# A nanobody against the helical face of an HPt domain

A lone tyrosine sits among the lysines, histidines, serines and nonpolar side chains of this largely helical site. The target is an HPt domain-containing protein from Desulfonatronospira, and the binder is a 122-residue nanobody. Every structure and binding effect here is computed rather than measured.

Target sequence: MDKSQAYLENLDKIFSGDKALILKACQSFIKHSKTYMEIIHEAHRHKNGPELKRIAHSFKASFVMFGDADAQNAACDLEKIGADDKWDNCATKIKNFNDQLQNSIYHIQKILDSKFESI

Starting nanobody: QVQLVESGGGVVQAGGSLRLSCAASGSVDDILIMAWYRQAPGNVRRLVAAIFAEDDDTNYEDSVRGRFTISRDNAENTVSLQMNSLKPEDTAIYYCNVVYLDWAKLRIRRSWGQGTQVTVSS

Predicted structure:
Amino acid sequence: MDKSQAYLENLDKIFSGDKALILKACQSFIKHSKTYMEIIHEAHRHKNGPELKRIAHSFKASFVMFGDADAQNAACDLEKIGADDKWDNCATKIKNFNDQLQNSIYHIQKILDSKFESI
Amino acid sequence: QVQLVESGGGVVQAGGSLRLSCAASGSVDDILIMAWYRQAPGNVRRLVAAIFAEDDDTNYEDSVRGRFTISRDNAENTVSLQMNSLKPEDTAIYYCNVVYLDWAKLRIRRSWGQGTQVTVSS
């Protein structure tokens, strides 16, 4: 199953097939992803654990909604860094998170571009 | 699990206003979306309005846009629907709905209220 189709199936289940609400959720995710990534970098730079935890938690909720376990785990790693205030591997975890995020953005954009026709 | 208590329904003349309220309680860890649905006699339940907890962004059914306003109070986990310029076709049972993350099971869940009747007289 194509990953965009799997995302759409999970969103459809959550929103009971309401296409307008699914589109709004997808648009919101795209809109906020860049800003939230900037906040993650700032939290890393300033060792702001509570802020890293907050933003990572928000992304984790999105990835649970999409049904993306790898992206969920990447967000969970950042959330744990923020909660534990242990920054040793933070740069590596942020890189992995960003890789997962860019993959998710690609698939969400594909859903938006198709207007649900092919998926 | 999340329990929902709706209030504010009733009978009103066309052109009038009503305000619905819904309070979420119980194991409320992370509410993601709060919404109102309605079901008119002989019809399926349909989305009226939704509000996203992350940024208070909203979505409205076309027939209510400009007349209805959804809002929430995150401190009390309460969502409200201000309904102005009511029409007989707005007559329905209105249901509160929340979408939330259940951390114990790491799953997205939905909860529904019992419904509150809104009747708009000609």

Residues are numbered sequentially along each chain, without an antibody numbering scheme. All substitutions are in the binder. Each variant is built on the running best, initially the starting nanobody, and compared with it.

## Charged residues in CDR2 and CDR3

What is the call on p.Glu54Phe with p.Asp57Lys: keep, cut or indifferent? Cut; predicted binding worsens. In the binder's CDR2, Glu54 hydrogen-bonds to the target's Tyr36 and Ser58, while Asp57 forms a salt bridge with the target's Lys24. Phenylalanine cannot make those hydrogen bonds, and lysine puts like charges together. The variant has no reliable modelled placement on the target, and either substitution could be responsible.

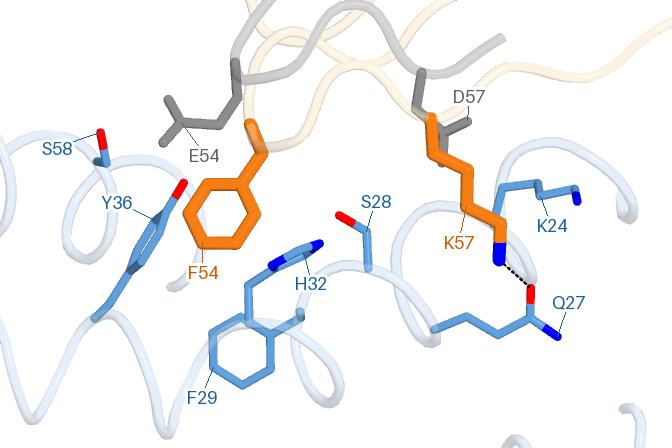
The p.Glu54Phe and p.Asp57Lys substitutions near the target's Lys24, His32, Tyr36 and Ser58, with old side chains gray, new ones orange and target residues blue. Throughout, dashed lines are the polar contacts of just the one model drawn; only those that persist from model to model count as bonds in the text.

Following p.Arg110Glu, how does the binder compare with the running best? It is predicted to bind worse. The binder's Arg110, in CDR3, hydrogen-bonds to the target's Ile14 backbone and to its Ser16. With glutamate, the complex no longer settles into a convincing arrangement. A carboxylate cannot donate a hydrogen bond to a backbone carbonyl, which probably makes it a poor replacement.

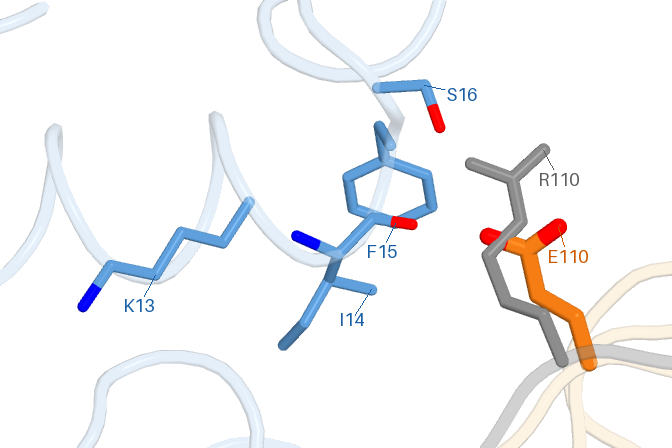
The p.Arg110Glu substitution beside the target's Lys13, Ile14, Phe15 and Ser16.

Gain, loss or no change from p.Asp57Arg? A predicted loss. Arginine replaces the acidic partner of the target's Lys24, and how the binder docks becomes uncertain. This time position 57 changes alone, so it is enough to cause the drop. Repulsion from the lysine is a plausible reason, though the extra bulk may also matter.

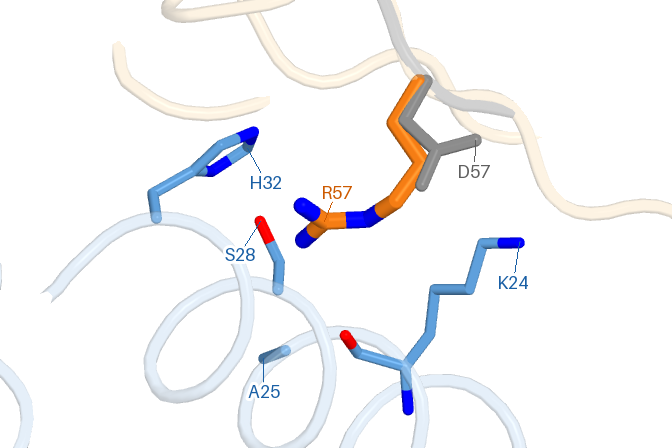
The p.Asp57Arg variant laid onto the earlier design's pose, near the target's Lys24, Ser28 and His32.

Would a variant with p.Phe52Gly and p.Asp57Tyr bind better or worse than the running best? Worse; computed binding drops. The binder's Phe52, in CDR2, rests against the target's Leu21, Lys24 and Ala25. Glycine removes that ring, tyrosine removes the charge at position 57, and no dependable binding mode emerges. Both losses could matter, but their shares cannot be separated.

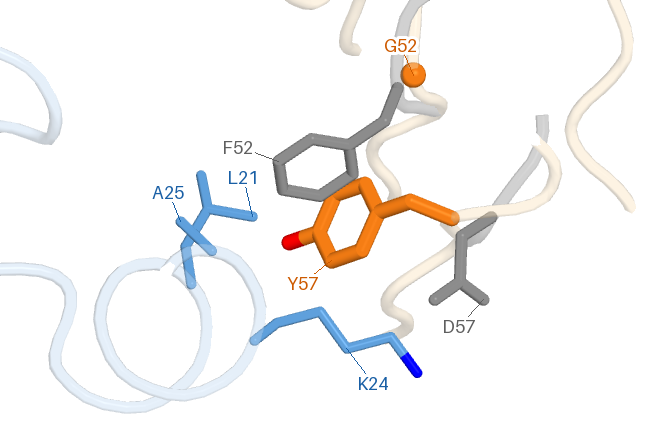
The p.Phe52Gly and p.Asp57Tyr variant laid onto the earlier design's pose, with the target's Leu21, Lys24 and Ala25.

Keep, cut or indifferent on p.Glu54Ala with p.Asp102Asn? Indifferent; predicted binding is flat, and the starting design remains the running best. Alanine gives up the side-chain hydrogen bonds at position 54, but its backbone bonds to the target's Tyr36. The binder's position 102, in CDR3, has no lasting contact as either residue. Elsewhere, the binder's Tyr37 gains a hydrogen bond to the target's Asp18, and its Asp57 pairs with the target's Lys31. The glutamate's bonds appear dispensable, or are offset by such shifts.

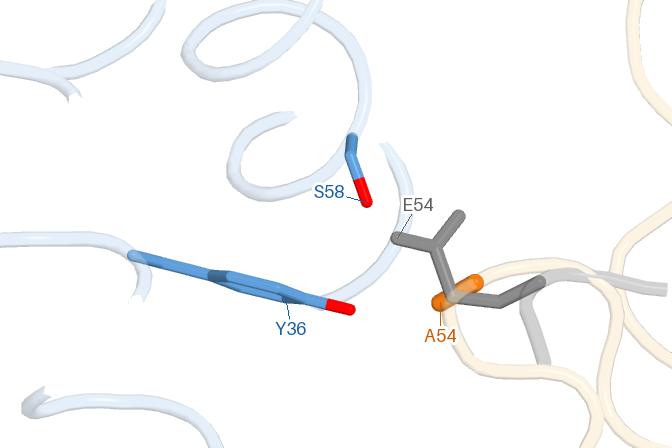
The p.Glu54Ala substitution beside the target's Tyr36 and Ser58.

## Polar contacts across the loops

With p.Asp30His and p.Leu106Asn, how does the binder compare with the running best? It is predicted to bind better, and both substitutions are carried forward. In CDR1, Asp30 hydrogen-bonds to the target's His57, whereas the new histidine only grazes that residue and the target's Ala61. In CDR3, Leu106 lies against the target's Val64, whereas the new asparagine hydrogen-bonds to the target's Gln72. Two amides are natural partners, but this variant alone cannot show which substitution brings the gain.

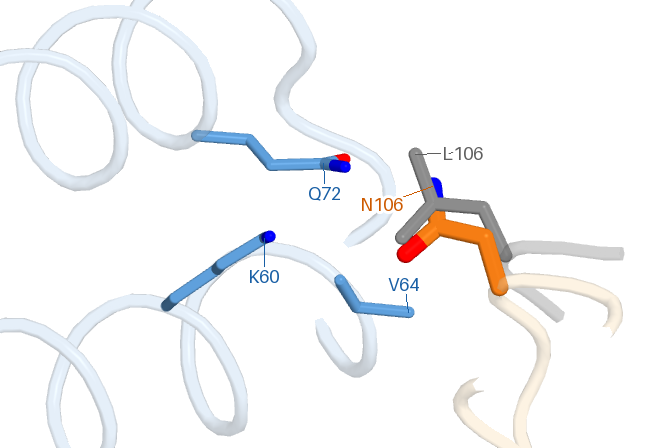
The p.Leu106Asn substitution with the target's Lys60, Val64 and Gln72.

Is p.Asp55Ser a gain, a loss or no change? A predicted gain, and it joins the running best. In CDR2, Asp55 both touches and hydrogen-bonds to the target's His32. Serine stays against that ring but bonds to the target's Ser28 instead. The binder's Asp57 switches its salt bridge from the target's Lys24 to Lys31, and in CDR1, His30 and Leu32 settle against the target's Ala61 and Met65, respectively. A small, neutral hydroxyl may let the loops seat better than a second carboxylate so close to Asp57 does.

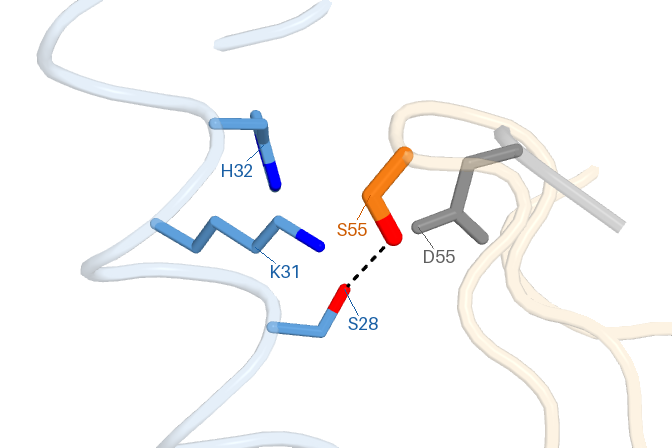
The p.Asp55Ser substitution among the target's Ser28, Lys31 and His32.

## The nonpolar surfaces

Is a variant with p.Thr58Trp and p.Ile108Leu likely to bind better or worse than the running best? Worse, by prediction, so neither is retained. The binder's Thr58, in CDR2, only brushes the target's Lys24, and tryptophan finds no stable partner. In CDR3, Leu108 covers the same target residues as isoleucine: Ile14, Val64 and Met65. The binder's Leu101 loses touch with the target's Ala61, while its Arg110 gains a salt bridge to the target's Asp18. These mixed changes do not clearly explain the drop.

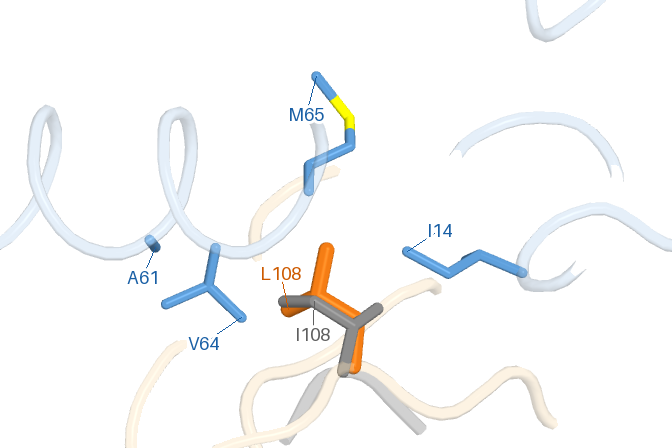
The p.Ile108Leu substitution against the target's Ile14, Ala61, Val64 and Met65.

Should p.Leu101Tyr be kept or cut, or does it make no difference? It makes little difference to predicted binding, so leucine stays. The binder's Leu101, in CDR3, contacts the target's Ala61 and Val64, and tyrosine extends that reach to His57 and Lys60. Meanwhile, the binder's Leu32 slips off the target's Ala61. A wider footprint does not by itself improve the prediction.

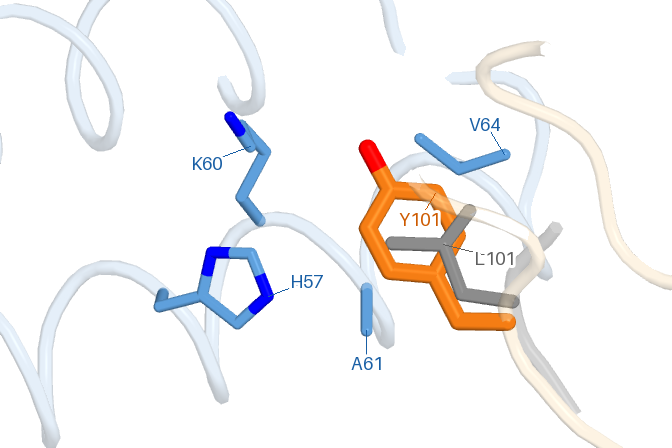
The p.Leu101Tyr substitution with the target's His57, Lys60, Ala61 and Val64.

After p.Phe52Tyr and p.Asn106Leu, where does the binder stand against the running best? It is expected to bind worse. The binder's Phe52 lies across the target's Leu21, Lys24, Ala25 and Ser28. Tyrosine keeps only Ser28 of these and hydrogen-bonds to the target's Ser62, suggesting that the hydroxyl draws the ring out of its nonpolar seat. At binder position 106, asparagine skims the target's Val64 and Gln72, and leucine skims only Val64. The displaced ring is a tempting explanation, but it is not tested alone.

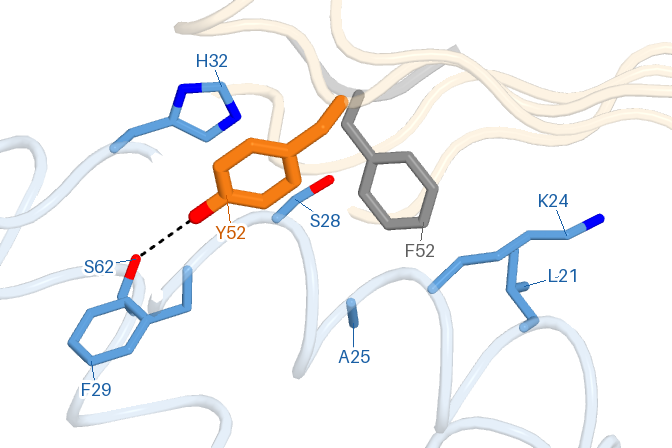
The p.Phe52Tyr substitution with the target's Leu21, Lys24, Ala25, Ser28 and Ser62.

Does p.Leu101Phe bring a gain, a loss or no change? A computed loss. Phenylalanine keeps leucine's contact with the target's Val64 but not with Ala61, and the binder's His30 comes away from the target's Ser58. Size alone cannot be the problem, since tyrosine is tolerated. Leucine and tyrosine both reach Ala61, which may be what this position needs.

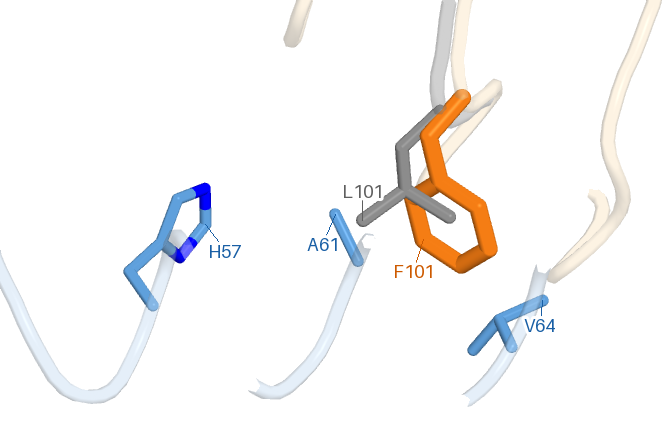
The p.Leu101Phe substitution near the target's His57, Ala61 and Val64.

## Around the target's His57

Would the p.His30Asp variant bind better or worse than the running best? Worse; modelled binding drops. By now, the binder's His30 nestles against the target's His57, Ser58 and Ala61. Aspartate trades that for the original hydrogen bond to His57. The binder's Leu32 also leaves the target's Ala61 and Met65, and its Phe52 leaves the target's Ser28. This reversal isolates position 30 and supports a contribution from histidine, probably through the surface its ring covers.

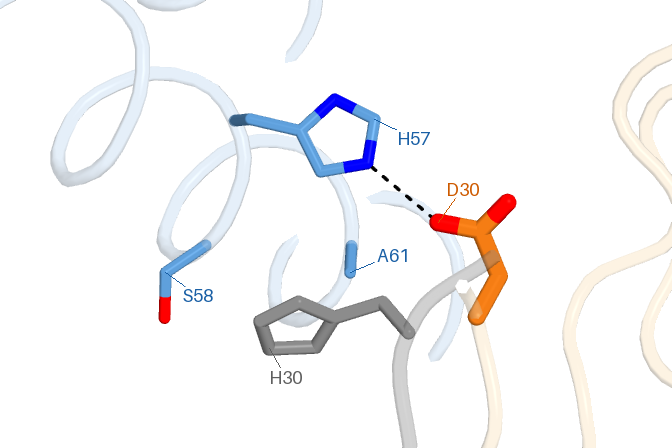
The p.His30Asp substitution beside the target's His57, Ser58 and Ala61.

What about p.His30Gly: keep, cut or indifferent? Cut; predicted binding worsens. Glycine makes no persistent contact, and the binder's Leu32 and Phe52 lose the same contacts as with aspartate. Hydrogen bonds gained in CDR3 do not compensate. Because an uncharged replacement also fares worse, the histidine seems to do more than remove a negative charge, perhaps helping to position its neighbours.

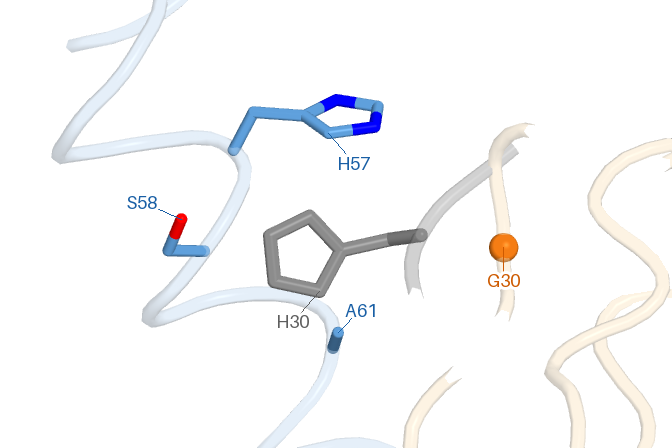
The p.His30Gly substitution beside the target's His57, Ser58 and Ala61.

Following p.Trp103Ser, how does the binder measure up to the running best? It is predicted to bind better, and serine is carried forward. The binder's Trp103, in CDR3, lies against the target's His57 and Lys60 in the starting design, but now makes only glancing contact with them. Serine just skims His57, and the binder's Asn106 regains its hydrogen bond to the target's Gln72. Removing a large, underused ring may let the loop settle more favorably.

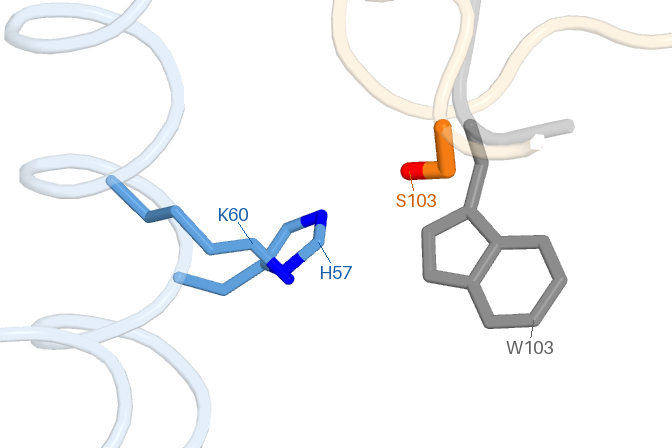
The p.Trp103Ser substitution near the target's His57 and Lys60.

## Near the target's Tyr36, Val64 and Ile14

Gain, loss or no change from p.Glu54Ala alone? No appreciable change is predicted, and glutamate stays. The binder's Glu54 now hydrogen-bonds to the target's His32, Ser58 and Ser62. Alanine loses these bonds but preserves both the backbone hydrogen bond and the packing with the target's Tyr36. This agrees with the earlier alanine variant. The carboxylate's bonds may only just repay the cost of shedding its surrounding water.

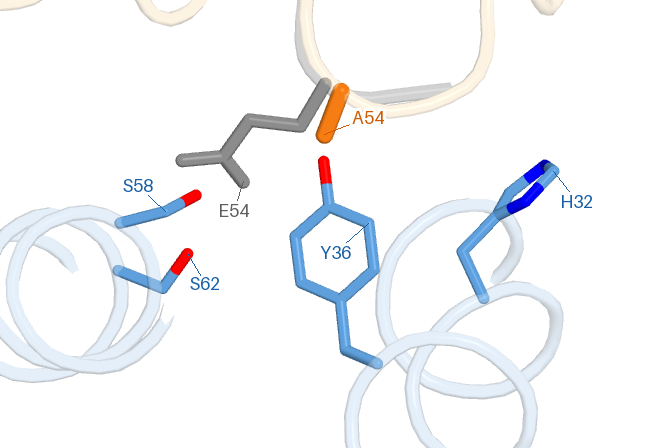
The p.Glu54Ala substitution with the target's His32, Tyr36, Ser58 and Ser62.

Would a variant combining p.Leu101Tyr and p.Arg110Lys bind better or worse than the running best? Better; predicted binding improves, and both are carried forward. Tyrosine again adds the target's His57 and Lys60 to the contacts with Ala61 and Val64. Lysine preserves arginine's positive charge and its hydrogen bond to the target's Ile14 backbone. Tyrosine alone was neutral in an earlier background, which hints at a role for lysine, although the contacts show no advantage for it.

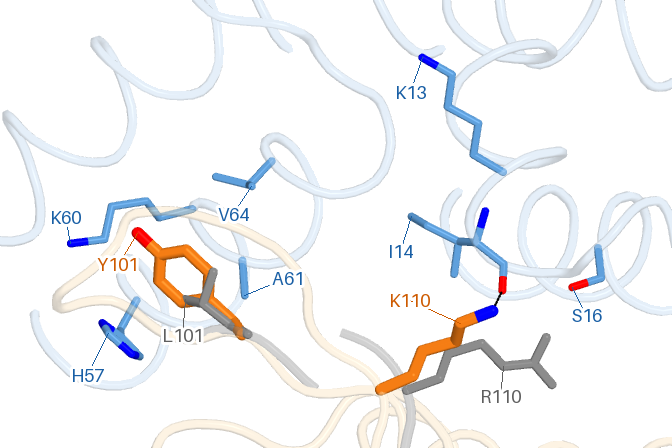
The p.Leu101Tyr and p.Arg110Lys substitutions with the target's Ile14, His57, Lys60, Ala61 and Val64.

What is the call on p.Tyr101Leu: keep, cut or indifferent? Indifferent; computed binding is about the same, and tyrosine stays. Leucine gives up the target's His57 and Lys60 while holding on to Ala61 and Val64. With the binder's Lys110 still in place, this suggests that the preceding gain owes more to lysine than to tyrosine.

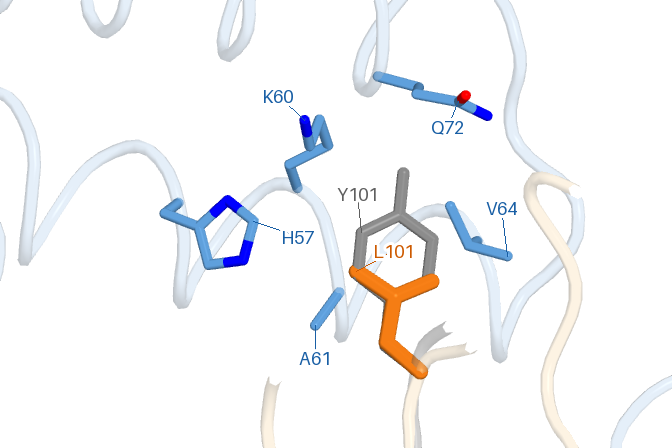
The p.Tyr101Leu substitution with the target's His57, Lys60, Ala61 and Val64.

## The whole interface

The best design overall carries p.Asp30His, p.Asp55Ser, p.Leu101Tyr, p.Trp103Ser, p.Leu106Asn and p.Arg110Lys. It is predicted to bind far better than the starting nanobody, and its interface is modelled with confidence.

Final nanobody: QVQLVESGGGVVQAGGSLRLSCAASGSVDHILIMAWYRQAPGNVRRLVAAIFAESDDTNYEDSVRGRFTISRDNAENTVSLQMNSLKPEDTAIYYCNVVYYDSAKNRIRKSWGQGTQVTVSS

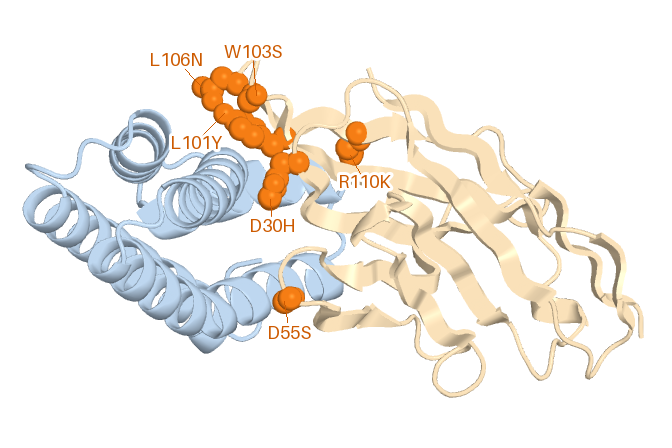
The whole final complex, with the target pale blue, the binder pale orange and the side chains that differ from the start shown as orange spheres.

The predictions favor a binder that covers the target's nonpolar surfaces with well-fitted side chains. The binder's Phe52 and framework Leu47 meet the patch around the target's Leu21. Its Ile33 meets the target's Phe15, and its Ile108 spans the target's Ile14, Val64 and Met65. At binder position 101, either leucine or tyrosine serves, each covering the target's Ala61 and Val64.

Among the binder's polar positions, the predictions favor histidine at 30 against the target's His57, Ser58 and Ala61, and a small hydroxyl at 55 beside the target's Ser28. They favor aspartate at 57 near the target's Lys24 and Lys31, and a positive hydrogen-bond donor at 110, probably lysine, for the target's Ile14 backbone. Serine is preferred to tryptophan at 103. Asparagine at 106 reaches the target's Gln72, though its own contribution is not isolated. Position 54 accepts glutamate or alanine, with its backbone bonded to the target's Tyr36.

The predictions argue against arginine at binder position 57, glutamate at 110, aspartate or glycine at 30, and phenylalanine at 101. Replacing Phe52, putting lysine or tyrosine at 57, phenylalanine at 54, tryptophan at 58 or leucine at 108 also warrants caution, though those substitutions fare worse only in combinations where the cause remains open.